The target is a DUF4351 domain-containing protein from Nocardia, possibly just one domain of it: MTVSDTSEADLLPLVDQLGPPAKEAIVTTAERLRAEGEARGEARGKARGRAEALIELLTVKFDSLPTHIIETVHAGTPEQVRTWTARILTATTLDEIFA

The starting design is a 94-residue minibinder: SEEEEAREAELEEIFLELLDLQEKILSSPSPEERREYLRAFRVLADKVREFARRLESPPPPPEESPPERRLRRFARLALVFIRISEELFEEMDQ

A model of the two together, with the target as the first chain:
């Protein structure tokens, strides 16, 4: 398993000392970890996009937001953020959004 | 008035549909489903944009009623949501 802080190129000489089956296992594992990291990064980008949309809506509606509200939105699950966003048109206070 | 309340309800329903479509688009659907969802999103977004244009012509009187003020605020919030959503969708297509 390649270390995430070390580039694959820095480890290539060490990998060459391994037999073909071990080299193939290391490369296949690295490819799987990269795919998993990319999927996880995409999910985080989507979550940030949802949270940023809600924060802008809250700012437009309530003018300014206490820091703890911004933190609450960023910590929300996708389901929570969707629920809070659904309330933006009808809520009259921040408490009603997060109830 | 009853007319303004009905318009608010319609705008809220459209907003909730836009929110549902945003979630579907962000859930990584098939390419064909994504195109269908984006097309539906655009149709509803265009309805909100037309709705907002009608609210701004003619400009509101100084004594705008609370339901009229609320309706303008609804439209503004929906437009903000649409802009942010479209920017997010465009970034995903990059």

The site is helical. Target L57, V60, I88 and L89 offer hydrophobic surface, G49, A53, T85 and A86 are small, and K46, R50, E56, K61 and R82 supply charges. The binder meets them mainly with helix 1 (including F15, L19 and L26) and helix 3 (including L77, V80, F81 and I84).

All structures here are modeled, so every effect on binding is a prediction, not a measurement. Each design is built on and compared with the template, the best design so far, beginning with the starting sequence. Residues belong to the binder unless identified as the target's.

## Design 1

Would you classify R70E/F81L/I84L as affinity-enhancing, affinity-reducing or neutral? It is predicted to be strongly affinity-reducing.

On helix 3, F81 rests against target L57 and T85, whereas the smaller leucine only grazes L57. L84 keeps isoleucine's contacts with target A53 and E56, and position 70 has no stable contact either way. Losing the aromatic ring is a plausible cause, though it is not tested alone.

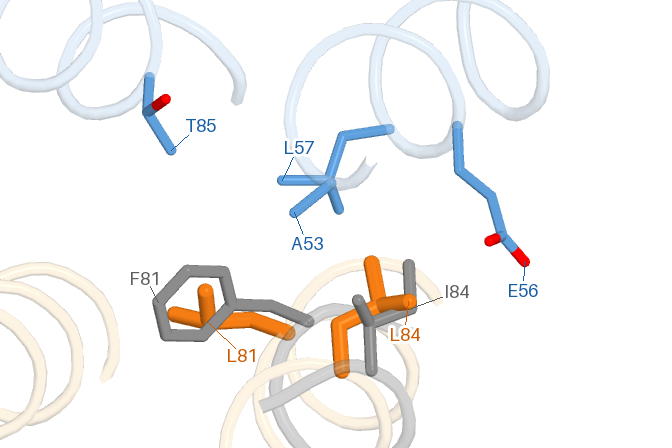
I84L and F81L near target A53, E56, L57 and T85, with old side chains gray, new ones orange and target residues blue, as in all close-ups. Only one of the repeated predictions is pictured each time, with dashes for its possible hydrogen bonds; the text counts only contacts that most of the models share.

## Design 2

Does R73L/L77K weaken or strengthen the association with the target? In the model, it weakens it greatly.

The variant has no reliable docked structure. In the template, L77 nestles among target L57, V60, K61 and L89, a largely nonpolar setting that probably disfavors lysine's charge. Leucine at 73 also cannot make arginine's hydrogen bond to the target K61 backbone.

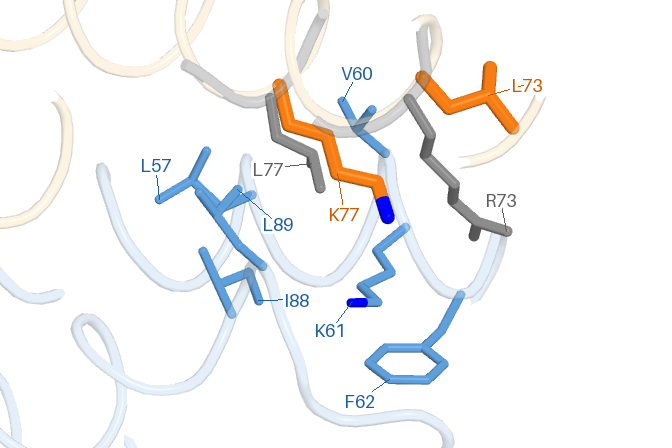
L77K and R73L laid onto the template's pose, near target L57, V60, K61 and L89.

## Design 3

Is E12L/Q22W/E23W expected to increase affinity? No; a large decrease is expected.

No dependable pose emerges. On the template's helix 1, E12 lies against target L89, Q22 has no lasting contact, and E23 brushes target R50 and R82. Two tryptophans may crowd this edge, while removing an acid that suits the arginines.

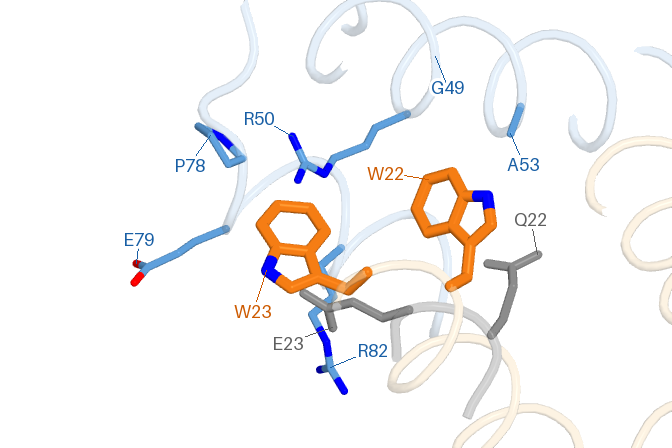
E23W and Q22W near target G49, R50, A53 and R82.

## Design 4

Does L19Y/E23H/R73K gain or lose affinity? It is predicted to lose a great deal.

The model cannot place this binder with confidence. L19 normally fits against target R82, T85 and A86, where tyrosine may be too long. E23H also removes a negative charge near the target's arginines, and R73K alters the residue bonded to the target K61 backbone, so the cause is uncertain.

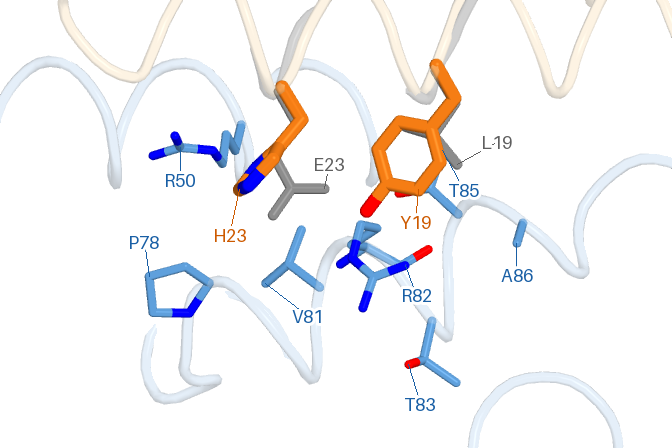
L19Y and E23H laid onto the template's pose, near target R50, R82, T85 and A86.

## Design 5

Is binding impaired by E12Q/L16D/R76I? Yes, severely, according to the prediction.

The pose shifts. I76 lies on target L14, V15 and L18, whereas R76 lay on target V60. D16 retains little of leucine's contact with target A86, perhaps because a charge suits that methyl group poorly. Q12 gains a hydrogen bond to the same residue's backbone, but L26's bond to target K46 and R83's salt bridge to target E56 both disappear.

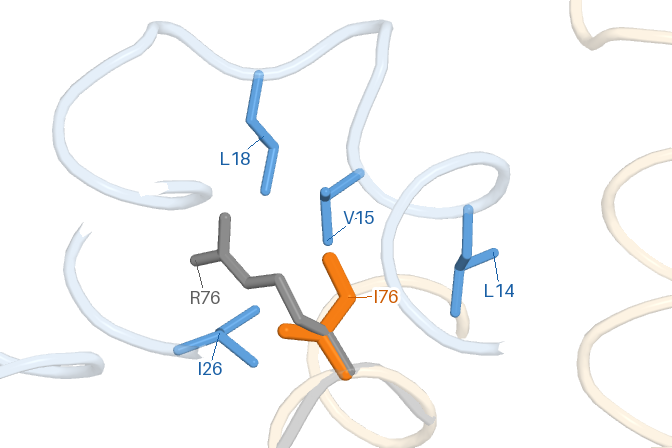
R76I near target L14, V15, L18 and I26, with the old binder laid onto the new pose.

## Design 6

Is L77I/R83K affinity-enhancing, affinity-reducing or neutral? The model classes it as affinity-reducing.

I77 still reaches target K61 and L89 but here loses L57 and V60. K83, although positive, does not keep the salt bridge to target E56, possibly because lysine is shorter than arginine. Either loss could matter.

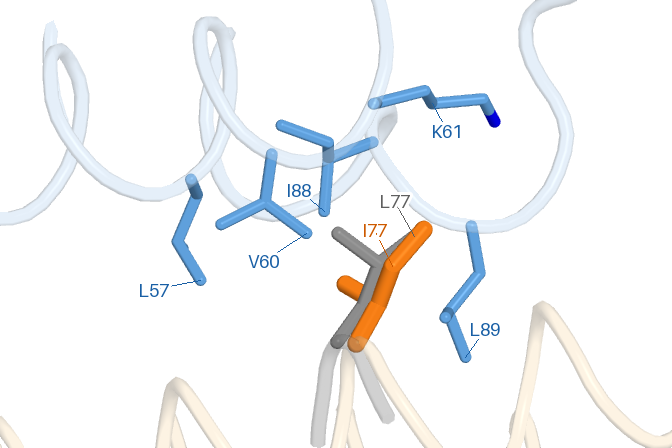
L77I among target L57, V60, K61, I88 and L89.

## Design 7

Does E12K/F74S/F81W strengthen or weaken the association? It is predicted to weaken it.

W81 keeps phenylalanine's partners, target L57 and T85, and S74 adds a hydrogen bond to the target L89 backbone. However, K12 leaves that leucine, and F15, L16 and L77 lose target I88, A86 and V60, respectively. The larger ring may be holding its neighbors away.

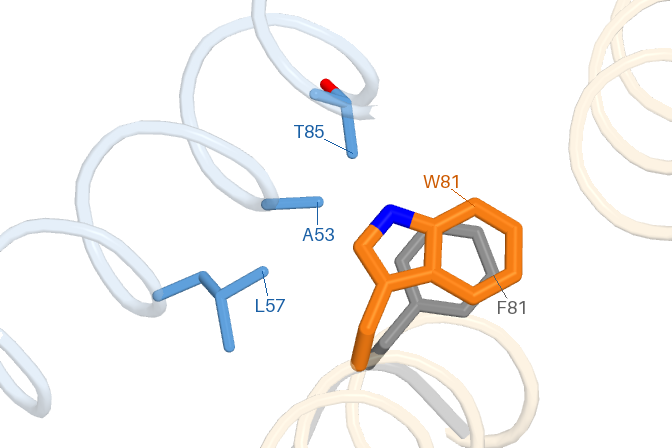
F81W near target A53, L57 and T85.

## Design 8

Is F15W/L77R expected to raise affinity? No; a steep fall is expected.

The docking becomes unreliable. Like lysine in design 2, arginine brings a positive charge to a hydrophobic spot beside target K61. Tryptophan may also overfill the space F15 occupies against target T85, I88 and L89.

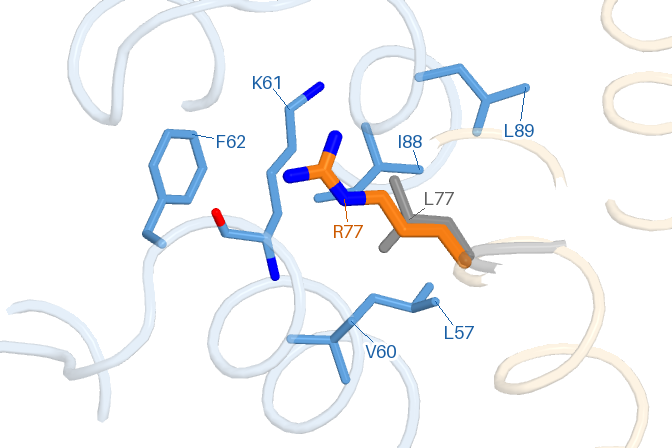
L77R laid onto the template's pose, near target L57, V60, K61 and L89.

## Design 9

Is affinity gained or lost with L19Q/S27Y/S28K? Much of it is lost in the prediction.

No convincing complex forms. Glutamine puts a polar amide where L19 makes nonpolar contacts with target R82, T85 and A86. Near target K46, tyrosine adds bulk at 27, and lysine replaces the hydrogen-bonding S28 with a potentially repulsive charge.

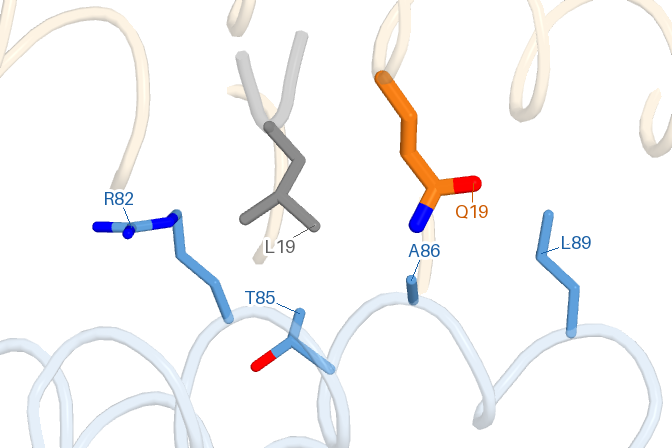
L19Q near target R82, T85, A86 and L89.

## Design 10

Does L16F/L77I impair binding? Yes, the predicted impairment is large.

F16 touches target A86, just as leucine does, while I77 again loses target L57 and V60. The contacts do not explain why this fares worse than design 6, although a rigid ring at 16 might fit awkwardly.

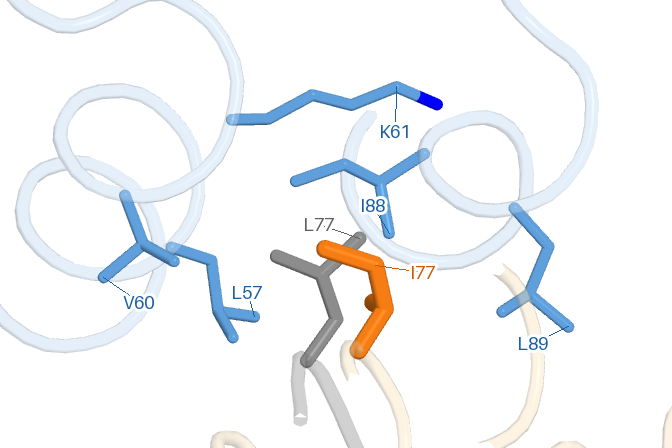
L77I beside target L57, V60, K61, I88 and L89.

## Design 11

Would you call L77V/V80R affinity-enhancing, affinity-reducing or neutral? It is modeled as affinity-reducing.

The shorter V77 picks up target I88 but gives up V60 and K61. R80 keeps valine's contacts, reaches target V60 and forms a salt bridge with target E56. Yet R83 loses its own bridge to that glutamate, and F81 leaves target T85, so the new charge pair seems only to replace an existing one.

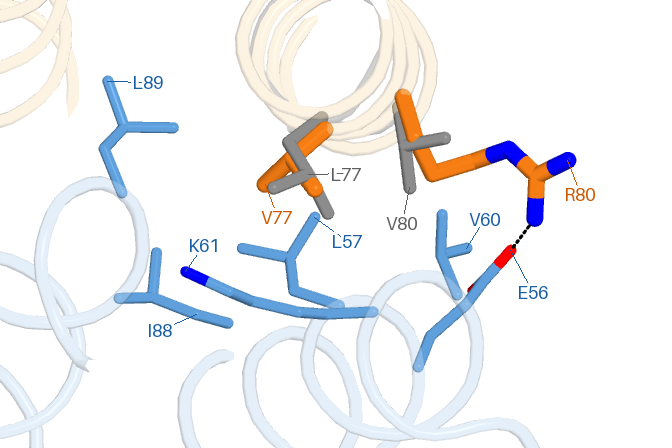
L77V and V80R near target E56, L57, V60, K61, I88 and L89.

## Design 12

Does V80F/L88E weaken or strengthen the association? The prediction is a drastic weakening.

The model finds no trustworthy arrangement. V80 sits against target E56 and L57, where a rigid ring may not fit. L88 covers target G49, which has no side chain to pair with a glutamate. Either substitution could disrupt the seating of helix 3.

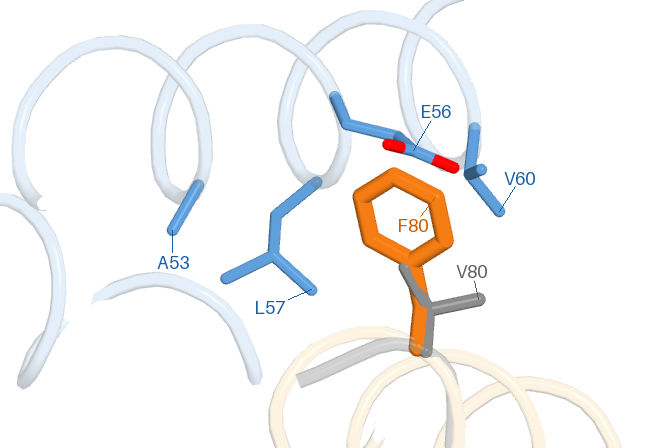
V80F laid onto the template's pose, near target A53, E56, L57 and V60.

## Design 13

Is Q22E/E33R/A78T expected to increase affinity? No; essentially no change is expected.

None of the three original residues holds a stable target contact. E22 and T78 now merely skim target R50 and L89, respectively, and R33 on helix 2 stays uninvolved. S28 loses its hydrogen bond to target K46, which suggests that bond is dispensable.

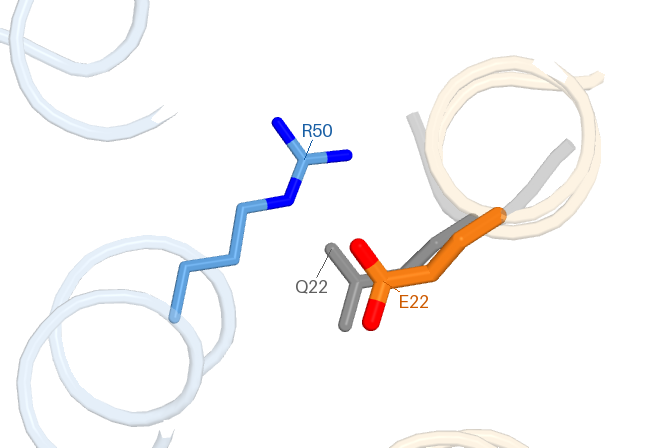
Q22E near target R50.

## Design 14

Does F15Y/I84H gain or lose affinity? It gains affinity in the model.

Y15 keeps an aromatic ring against target T85 and L89, trades target I88 for A86, and hydrogen-bonds to the T85 backbone. H84 keeps isoleucine's contacts with target A53 and E56 and adds a hydrogen bond to E56. Each adds a polar interaction while preserving packing, which may explain the gain, though neither is tested alone. This design becomes the template.

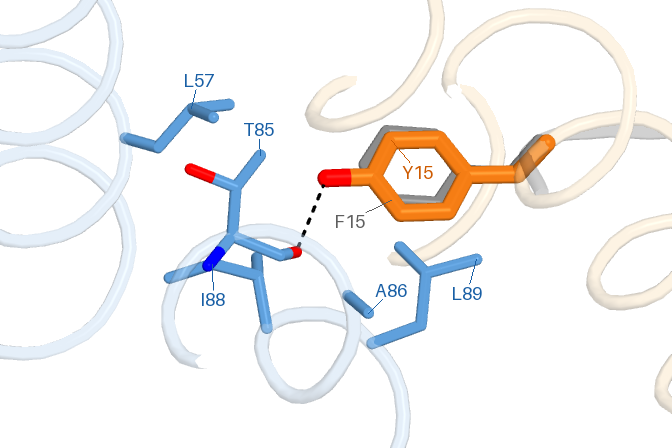
F15Y near target L57, T85, A86, I88 and L89.

## Design 15

Is binding impaired by E12V/L26Y? Yes, it is predicted to be badly impaired.

The binder adopts a different pose. L26, on helix 1, lies against target K46 and R50 and makes a backbone hydrogen bond with K46, whereas Y26 only brushes target G45. V12 keeps target L89 but loses T90. Tyrosine may be too bulky to tuck in as leucine does.

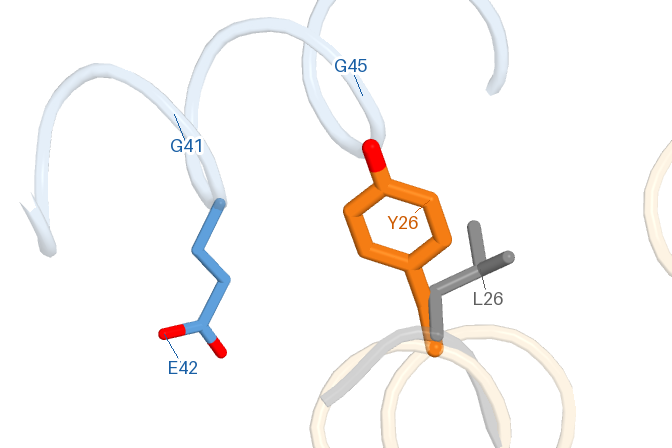
L26Y near target G41, E42 and G45, with the old binder laid onto the new pose.

## Design 16

Is L11I/Q22M/F74N affinity-enhancing, affinity-reducing or neutral? It is predicted to be affinity-enhancing.

I11, like leucine, scarcely reaches target L89, and M22 makes a faint new contact with target R50. N74 still rests on target L89, so that contact needs no aromatic ring. E23 now lies against target R50, but R73 comes close to the like charge of target K61. These modest changes do not clearly explain the gain. This design, which retains F15Y/I84H, becomes the template.

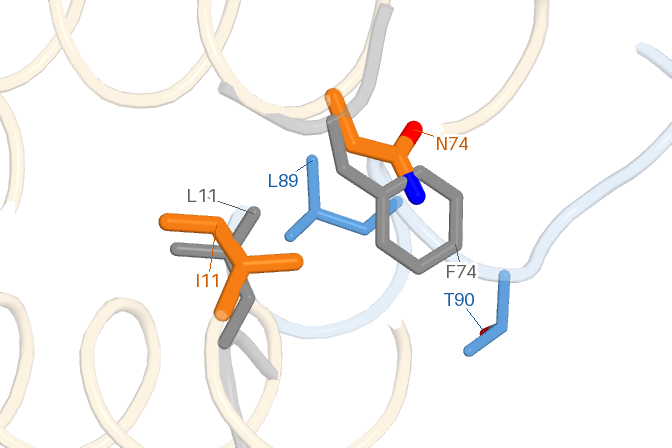
F74N and L11I near target L89 and T90.

## Design 17

Does E12Q/L77I strengthen or weaken the association? It does neither, by the prediction.

Q12 makes only glancing contacts where E12 rests on target T90. I77 keeps all of leucine's partners: target L57, V60, K61, I88 and L89. Compared with designs 6 and 10, this suggests that isoleucine's fit depends on the surrounding sequence. The template is unchanged.

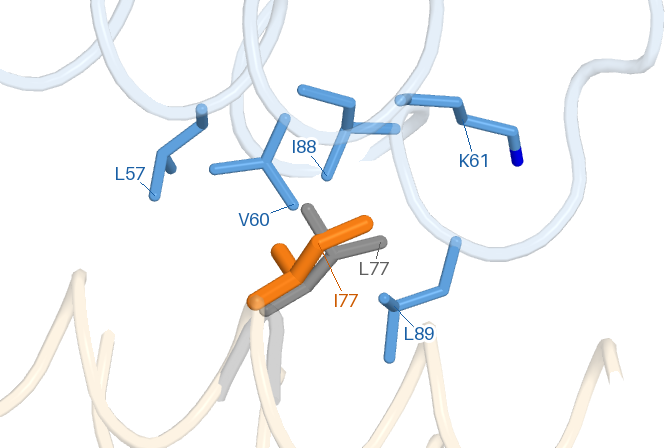
L77I surrounded by target L57, V60, K61, I88 and L89.

## Design 18

Is L19I/E91A/M92A expected to increase affinity? No; it is expected to stay about the same.

I19 preserves the contacts with target R82, T85 and A86, consistent with a preference for a medium-sized aliphatic side chain. Near the end of helix 3, the alanines give up E91's faint contact with target R48 and M92's contact with target K46, at no apparent cost.

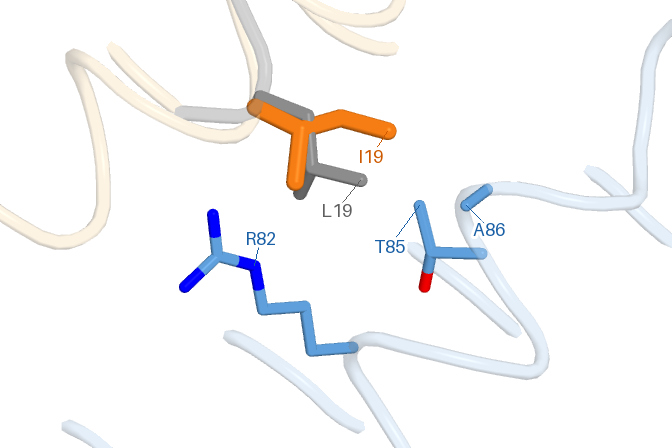
L19I near target R82, T85 and A86.

## Design 19

Does H84T/M92T gain or lose affinity? Neither; predicted affinity is about unchanged.

T84 keeps target A53 but loses histidine's contacts with target E52 and E56, including the hydrogen bond. T92 still touches target K46. That hydrogen bond therefore seems inessential here, a caution against crediting it for design 14.

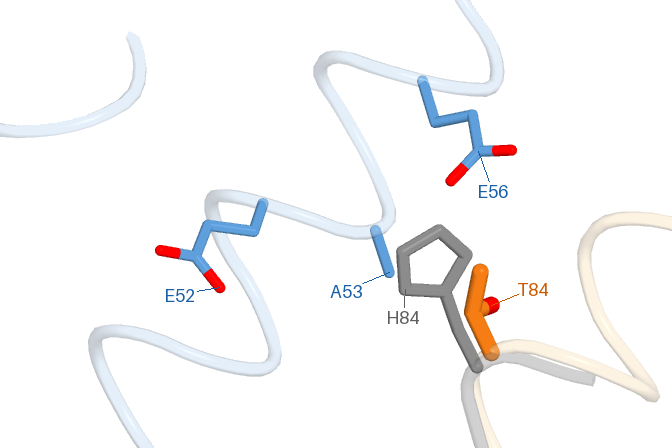
H84T near target E52, A53 and E56.

## The overall result

The best is design 16, which carries L11I/F15Y/Q22M/F74N/I84H. It has a confidently modeled interface and is predicted to bind far better than the starting design.

Its sequence is: SEEEEAREAEIEEIYLELLDLMEKILSSPSPEERREYLRAFRVLADKVREFARRLESPPPPPEESPPERRLRRNARLALVFIRHSEELFEEMDQ

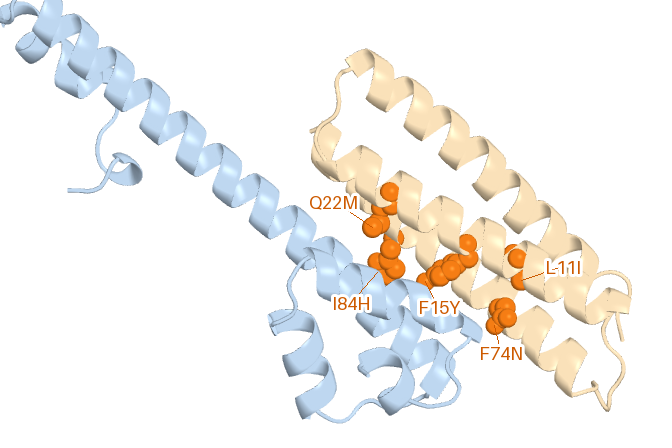
The whole final complex, with the target pale blue, the binder pale orange and side chains that differ from the start shown as orange spheres.

## What this target wants

The predictions favor a snug, mostly hydrophobic contact surface on two helices, although every substitution is tested in combination. On helix 1, they favor tyrosine at 15, against target L89 and bonded to the T85 backbone; leucine at 16, on target A86; leucine or isoleucine at 19; and leucine at 26, against target K46 and R50. On helix 3, they favor leucine at 77 (isoleucine in some settings), valine at 80 and phenylalanine at 81, all meeting target L57, with L88 covering target G49.

Complementary charges complete the best model: D20 pairs with target R82, E23 with target R50, and R83 with target E56. Position 74 accepts asparagine, 84 accepts histidine or threonine, and 22, 91 and 92 tolerate some variation.

The predictions argue against a positive charge at 77, an acid at 16 or 88, glutamine at 19, and resizing the ring at 81. They also disfavor bulky aromatics at 16, 19, 26 and 80, and tryptophan at 15, 22 or 23. New hydrogen bonds and salt bridges accompany a predicted gain only when the surrounding packing largely survives.